Mutating a nanobody against a transcriptional regulator

The target is a transcriptional regulator, or possibly one domain of it: MGISQTLKALADPVRRGILEMLKHGPKSAGEIAQAFELTPATVSYHLSQLKKAGLLIEEKQKNFIYYSLDVTVFEEILAWFQSLGGGNENEKK

The starting binder is a nanobody, numbered sequentially rather than by an antibody scheme: QLQLVESGGGLVQAGGSMRLSCAASRNIDDDIMGWHRQAPGKQRELVAKIIDDVTIYADSVKGRFTISRDNTKNTVYLQMNSLKVEDTAVYYCAALTLDTSDRYWGQGTQVTVSS

In silico complex, binder last:
């Protein structure tokens, strides 16, 4: 489990903002750059960090790459937090 | 269509505080809202953005400015504390509609910080 890498990726408010944007559907790097007023290099860096953390799905369509959320990592993180005490103590079956 | 109307600007002494408001003509739940500013002779620059509960700030204003929103009033706020002369600018409210990528700007409100 890459919990440390995922937590580091989530610490940056710009990366969290990108994830919030992606809750509303897939977006291209250009749309993300415009929305957050970032250079292509900065957007590429942020998307790389999110992708390495397993938080993004990348899909190529002709000359464009679209990004969407990969929610499976969130399930692992939630399970980890629950194992630390709060969730496990209150879990119902 | 979305119309944005800023208010709350004016003259303030350095070290003072000011709150800007931006009224939207429709629901803004699905918009990225933000504030930009343009000082004389300079390019318009980002000040703050808010998407859902996530806020993003320019380095020059972190710790001094706070963006917030009240979706029941379709209003976005910028609380500006510890104001400096270099904060003098026209402040613009901005919106980006997430499903269309349409961008909207207000007409701007002048903030002048005197020493």

All structures and binding changes here are computed predictions, not laboratory measurements.

Problem: Is the K49I design predicted to be an improvement or a regression over the starting nanobody?

Solution: A large regression. Lys49, in the binder's CDR2 loop, forms a salt bridge with target Glu37, hydrogen-bonds to the backbone of Ala35 and rests against Phe36. Isoleucine can make neither polar interaction, which may be why the design has no reliable bound arrangement. The starting nanobody remains the current lead.

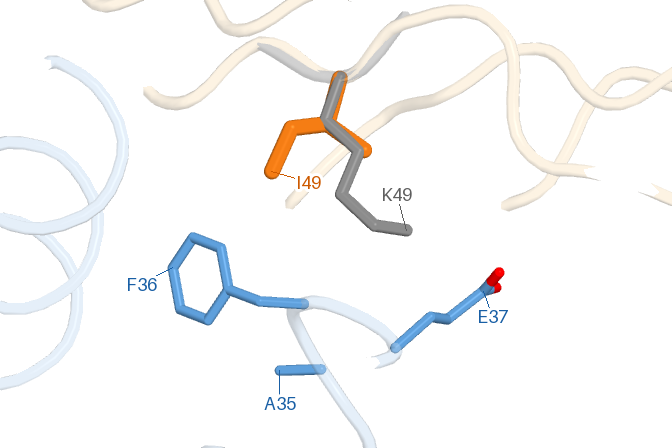
K49I is overlaid on the earlier pose beside target Ala35, Phe36 and Glu37, with the old side chain gray, the new one orange and target residues blue. Each close-up shows one of several predicted models, with close polar atoms joined by dashes; the text counts only contacts that most of the models share.

Problem: What is the expected affinity change for L98N?

Solution: A decrease. In the binder's CDR3, Leu98 lies against target Met21 and His24 and makes a backbone hydrogen bond to Lys27. Asparagine keeps the last two contacts and adds a hydrogen bond to Lys27, but loses Met21. Binder Ile51 also trades Met21 for target Phe36, while binder Ile32 picks Met21 up. The new contacts apparently do not replace leucine's nonpolar packing.

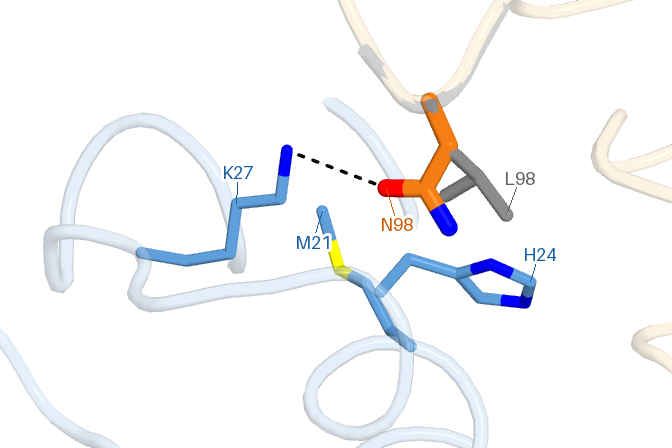
L98N is shown with target Met21, His24 and Lys27.

Problem: Does D52S weaken or strengthen predicted binding?

Solution: It strengthens it. Asp52 in CDR2 forms a salt bridge with target Lys23 but also sits near the negative Glu20. Serine still touches Glu20, and relief from repulsion probably outweighs the lost bridge. Elsewhere, binder Val54 exchanges target Glu20 for Pro13, and binder Arg103 loses its salt bridge to target Glu37. This design becomes the current lead.

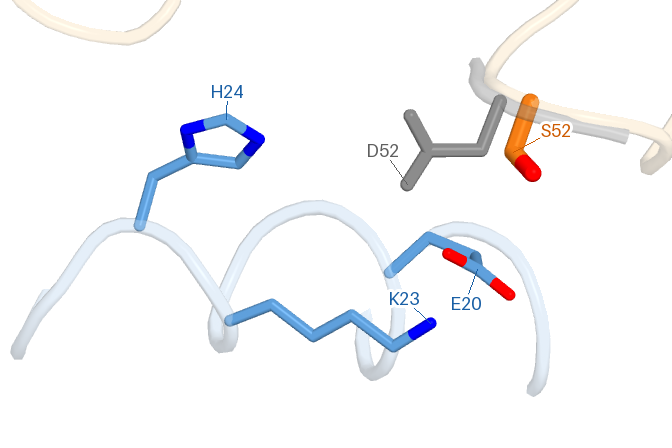
D52S is shown with target Glu20, Lys23 and His24.

Problem: How does predicted affinity change with V54D?

Solution: It falls sharply. Val54 in CDR2 fits against Pro13, Arg16 and Gly17 on a target helix. With aspartate, the binder cannot be placed with confidence. Despite the nearby arginine, burying a charge on this snug patch, close to target Glu20, is likely to be costly.

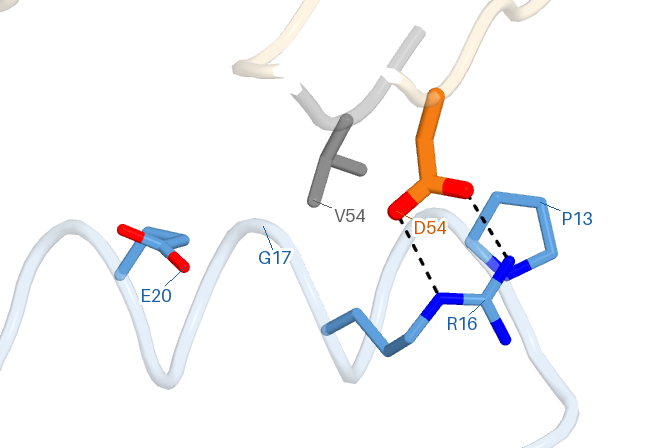
V54D is shown with target Pro13, Arg16, Gly17 and Glu20.

Problem: What, in brief, is the effect of D99Y on modelled binding?

Solution: Strongly negative. Asp99 in CDR3 only grazes target His24, whereas tyrosine packs against it. That added contact does not explain the loss, and it shows that touching more of the target need not make a better design.

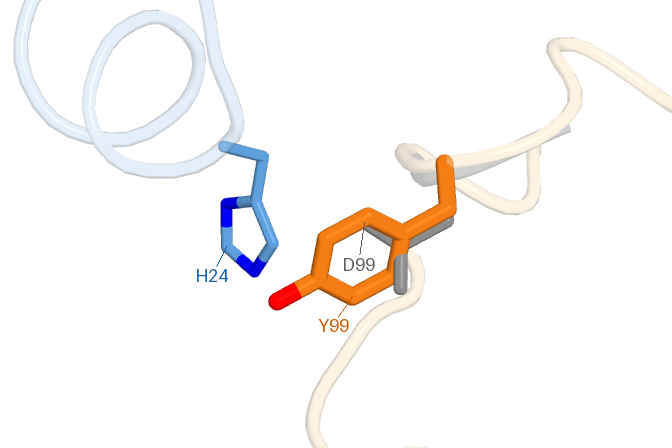
D99Y is shown with target His24.

Problem: In predicted binding, is S52Q an improvement or a regression over the current lead?

Solution: A regression. Serine and glutamine at binder position 52 both contact target Glu20, but with glutamine the binder's Val54 loses target Gly17. Since both side chains are neutral, size may matter as well as charge, with the longer one nudging CDR2 out of place.

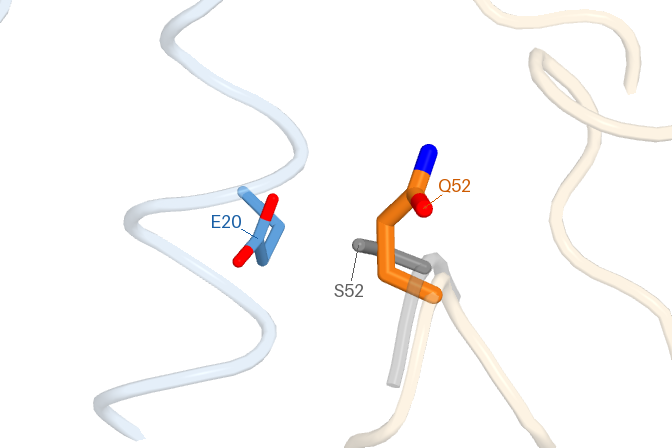
S52Q is shown with target Glu20.

Problem: What change in affinity is expected from I56Q?

Solution: A large decrease. Ile56 in CDR2 covers a hydrophobic patch formed by target Pro13, Val14 and Phe36. The glutamine design yields no trustworthy complex, plausibly because its amide would give up water without finding polar partners among those side chains.

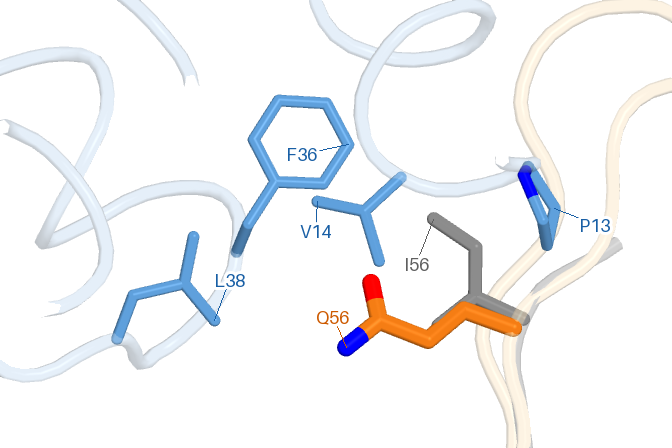
I56Q is overlaid on the earlier pose beside target Pro13, Val14, Phe36 and Leu38.

Problem: Is L98D predicted to weaken or strengthen binding?

Solution: To weaken it greatly. Aspartate at binder position 98 touches and hydrogen-bonds to target His24, but gives up leucine's contact with Met21 and the backbone bond to Lys27. Binder Lys49 also packs less against target Glu37, while binder Val54 gains target Glu20. Both polar replacements for Leu98 lose Met21, suggesting that this nonpolar contact matters.

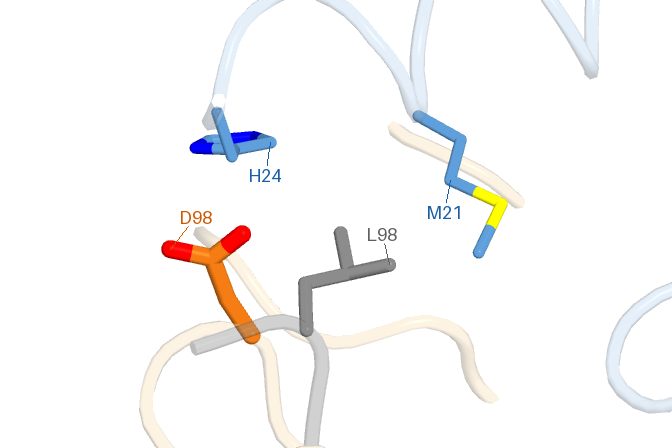
L98D is shown with target Met21 and His24.

Problem: What happens to predicted affinity with V54N?

Solution: It falls. Asparagine keeps the binder's contacts with target Pro13 and Arg16 and adds hydrogen bonds to Arg16 and the Pro13 backbone, but loses valine's contact with Gly17. Glycine leaves the helix surface open to close approach, and a compact nonpolar group seems to suit that spot better than extra hydrogen bonds.

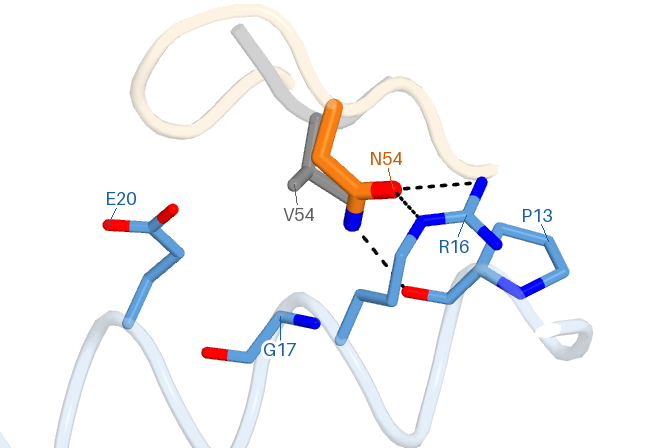
V54N is shown with target Pro13, Arg16, Gly17 and Glu20.

Problem: What is the predicted effect of I32L on binding?

Solution: Positive. In the current lead, Ile32 of the binder's CDR1 touches target Phe36. Leucine holds that contact and reaches Ala35 too. It is similarly hydrophobic but branches farther from the backbone, which probably fits this helix end better. The current lead is now D52S+I32L.

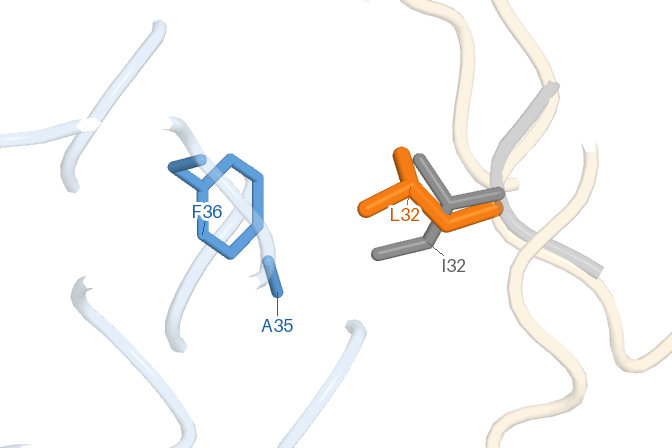
I32L is shown with target Ala35 and Phe36.

Problem: Is I51Y an improvement or a regression in computed binding?

Solution: A severe regression. Ile51 in CDR2 nestles against target Gly17, Glu20 and Met21. With tyrosine, no dependable binding position emerges. A likely reason is that the large, rigid ring cannot fit where isoleucine meets the helix so closely.

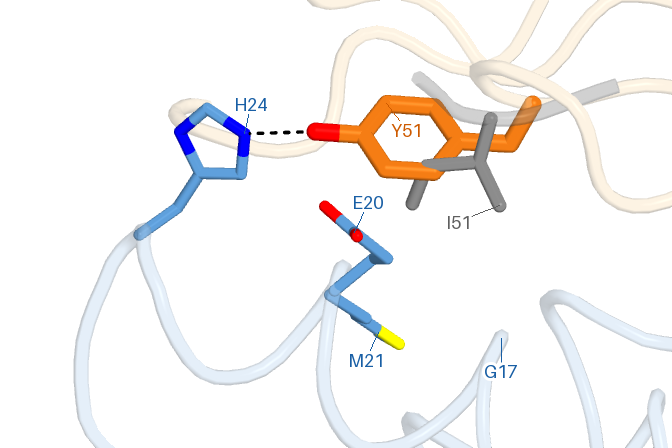
I51Y is shown with target Gly17, Glu20, Met21 and His24.

Problem: What is the expected affinity change for T55I?

Solution: A decrease. Position 55 in CDR2 makes only glancing contact with target Pro13, whether it holds threonine or isoleucine. Binder Ile51, however, loses its contact with target Gly17, so the mutation may act indirectly by altering how the loop sits.

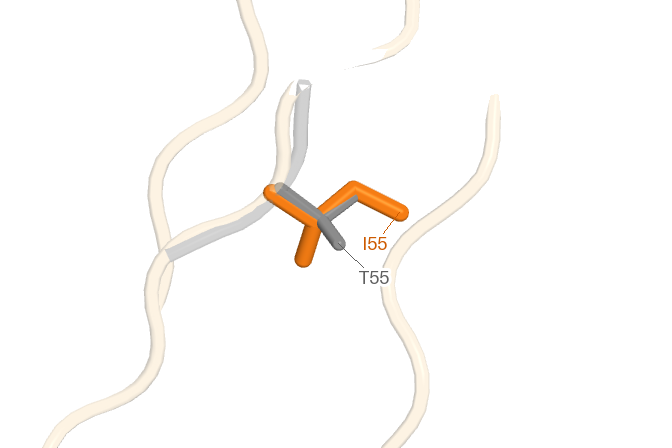
T55I is shown with no target residue near enough to draw.

Problem: Does L96I weaken or strengthen modelled binding?

Solution: It weakens it. Both side chains at this CDR3 position rest on target Ala35. Around target Glu37, binder Arg103 regains a salt bridge while His36 of the binder's framework loses its packing. Branching next to the backbone may shift the local fit, though the contacts give no clear cause.

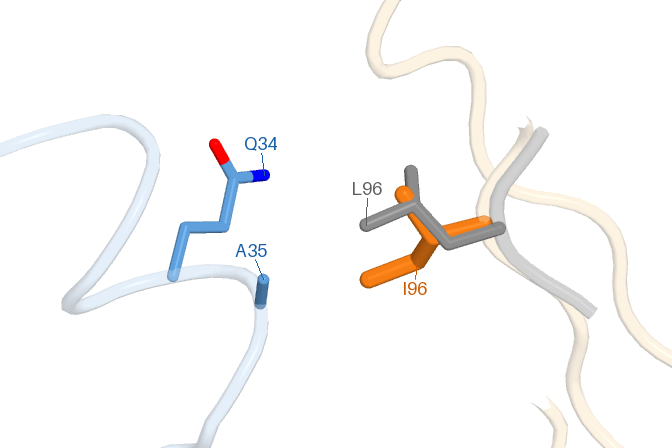
L96I is shown with target Gln34 and Ala35.

Problem: How does predicted affinity respond to D30Y?

Solution: It falls. Asp30 in CDR1 lies against target His24, as does tyrosine. What disappears is a hydrogen bond that binder Asp99 makes to His24 in the current lead. The bulky ring may disturb the arrangement around that histidine.

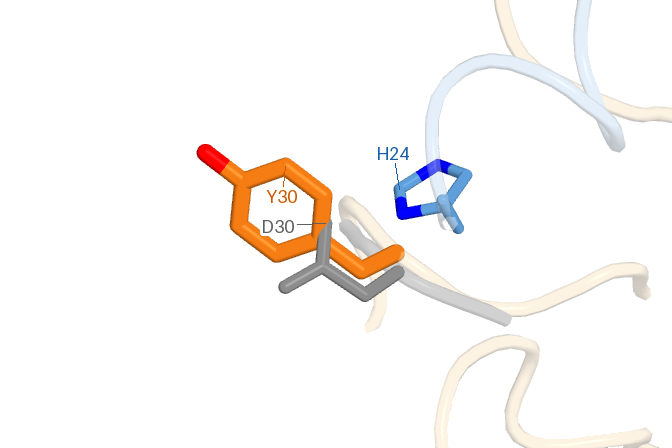
D30Y is shown with target His24.

Problem: Briefly, what is the effect of V54M on predicted binding?

Solution: Strongly negative. Binder Val54 sits on target Pro13, Arg16 and Gly17, and methionine there leaves the placement of the whole binder uncertain. Methionine is nonpolar but longer. Together with the aspartate and asparagine designs, this suggests that the site needs both compactness and hydrophobicity.

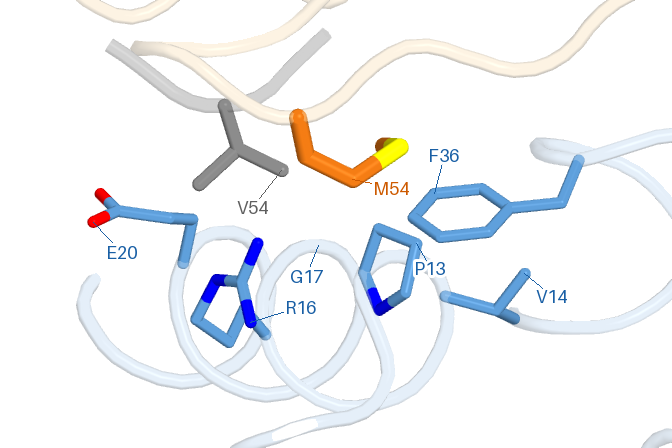
V54M is shown with nearby target residues, including Pro13, Arg16 and Gly17.

Problem: In predicted binding, is R103Q an improvement or a regression over the current lead?

Solution: Neither; it performs on par. Arg103 in CDR3 only brushes target Gln34 and Ala35 in the current lead, and glutamine makes no consistent contact. There seems to be little to lose here. The mutation is not carried forward.

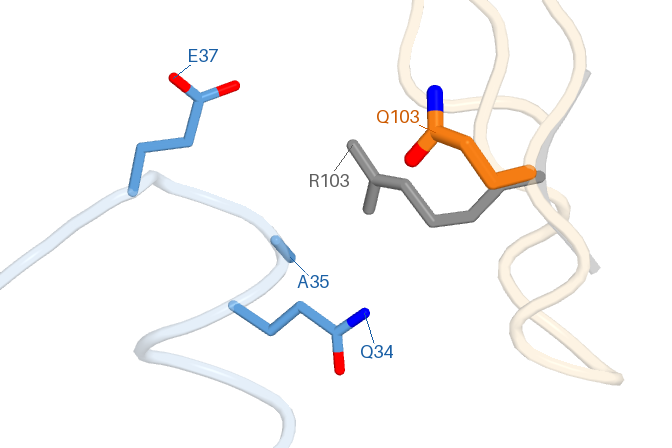
R103Q is shown with target Gln34, Ala35 and Glu37.

Problem: What change in affinity is expected from K49M?

Solution: A large decrease. Methionine resembles the long stem of binder Lys49 but lacks the charged tip that bonds to target Glu37 and the Ala35 backbone. As with isoleucine, no convincing complex is predicted, which points to those polar interactions as lysine's main contribution.

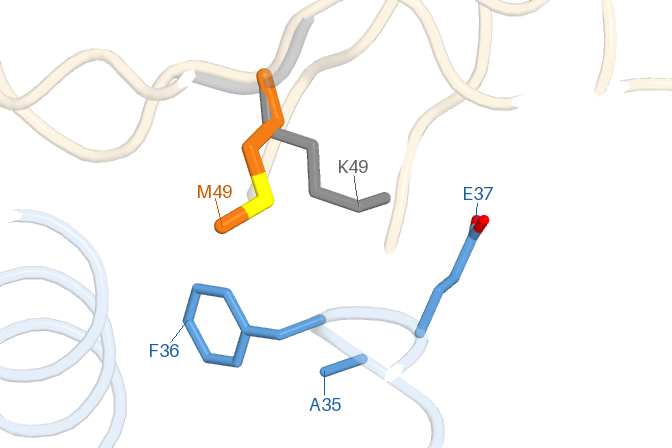
K49M is overlaid on the earlier pose beside target Ala35, Phe36 and Glu37.

Problem: Does L96D weaken or strengthen predicted binding?

Solution: Neither; it holds steady. Aspartate retains little of leucine's contact with target Ala35, and binder Asp99 loses its hydrogen bond to target His24. New contacts may compensate: binder Leu46 touches target Glu37, binder Arg103 forms a salt bridge with it, and binder Ser101 hydrogen-bonds to target Glu31. The current lead keeps Leu96.

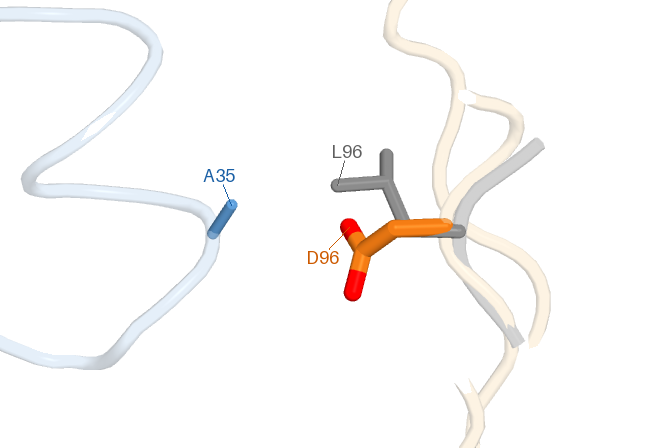
L96D is shown with target Ala35.

The best design overall is D52S+I32L: QLQLVESGGGLVQAGGSMRLSCAASRNIDDDLMGWHRQAPGKQRELVAKIISDVTIYADSVKGRFTISRDNTKNTVYLQMNSLKVEDTAVYYCAALTLDTSDRYWGQGTQVTVSS

It is predicted to bind far better than the starting nanobody, and its interface is modelled with moderate confidence.

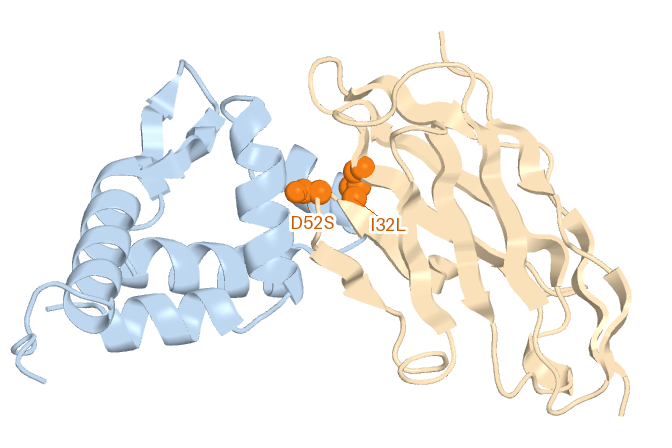
The final complex is shown with the target pale blue, the binder pale orange and the mutated side chains, Leu32 and Ser52, as orange spheres.

For this target, the predictions favor closely fitted nonpolar side chains and one well-placed positive charge. CDR2 carries much of the interface: Lys49 pairs with target Glu37, Ile51 and Val54 fit the target helix around Gly17, and Ile56 covers target Pro13, Val14 and Phe36. Leucine is favored at binder position 98, against target Met21 and His24, and at binder position 32, against target Ala35 and Phe36. Beside target Glu20, binder position 52 does best with small, neutral serine.

The predictions argue against removing the binder's charge at 49, putting polar groups at 54, 56 or 98, and adding bulk at 51, 52 or 54. They also disfavor tyrosine at 30 or 99 and isoleucine at 55 or 96, while aspartate at 96 and glutamine at 103 are tolerated without gain. Where a nonpolar side chain already fits the target snugly, they favor keeping it over trading it for a hydrogen bond.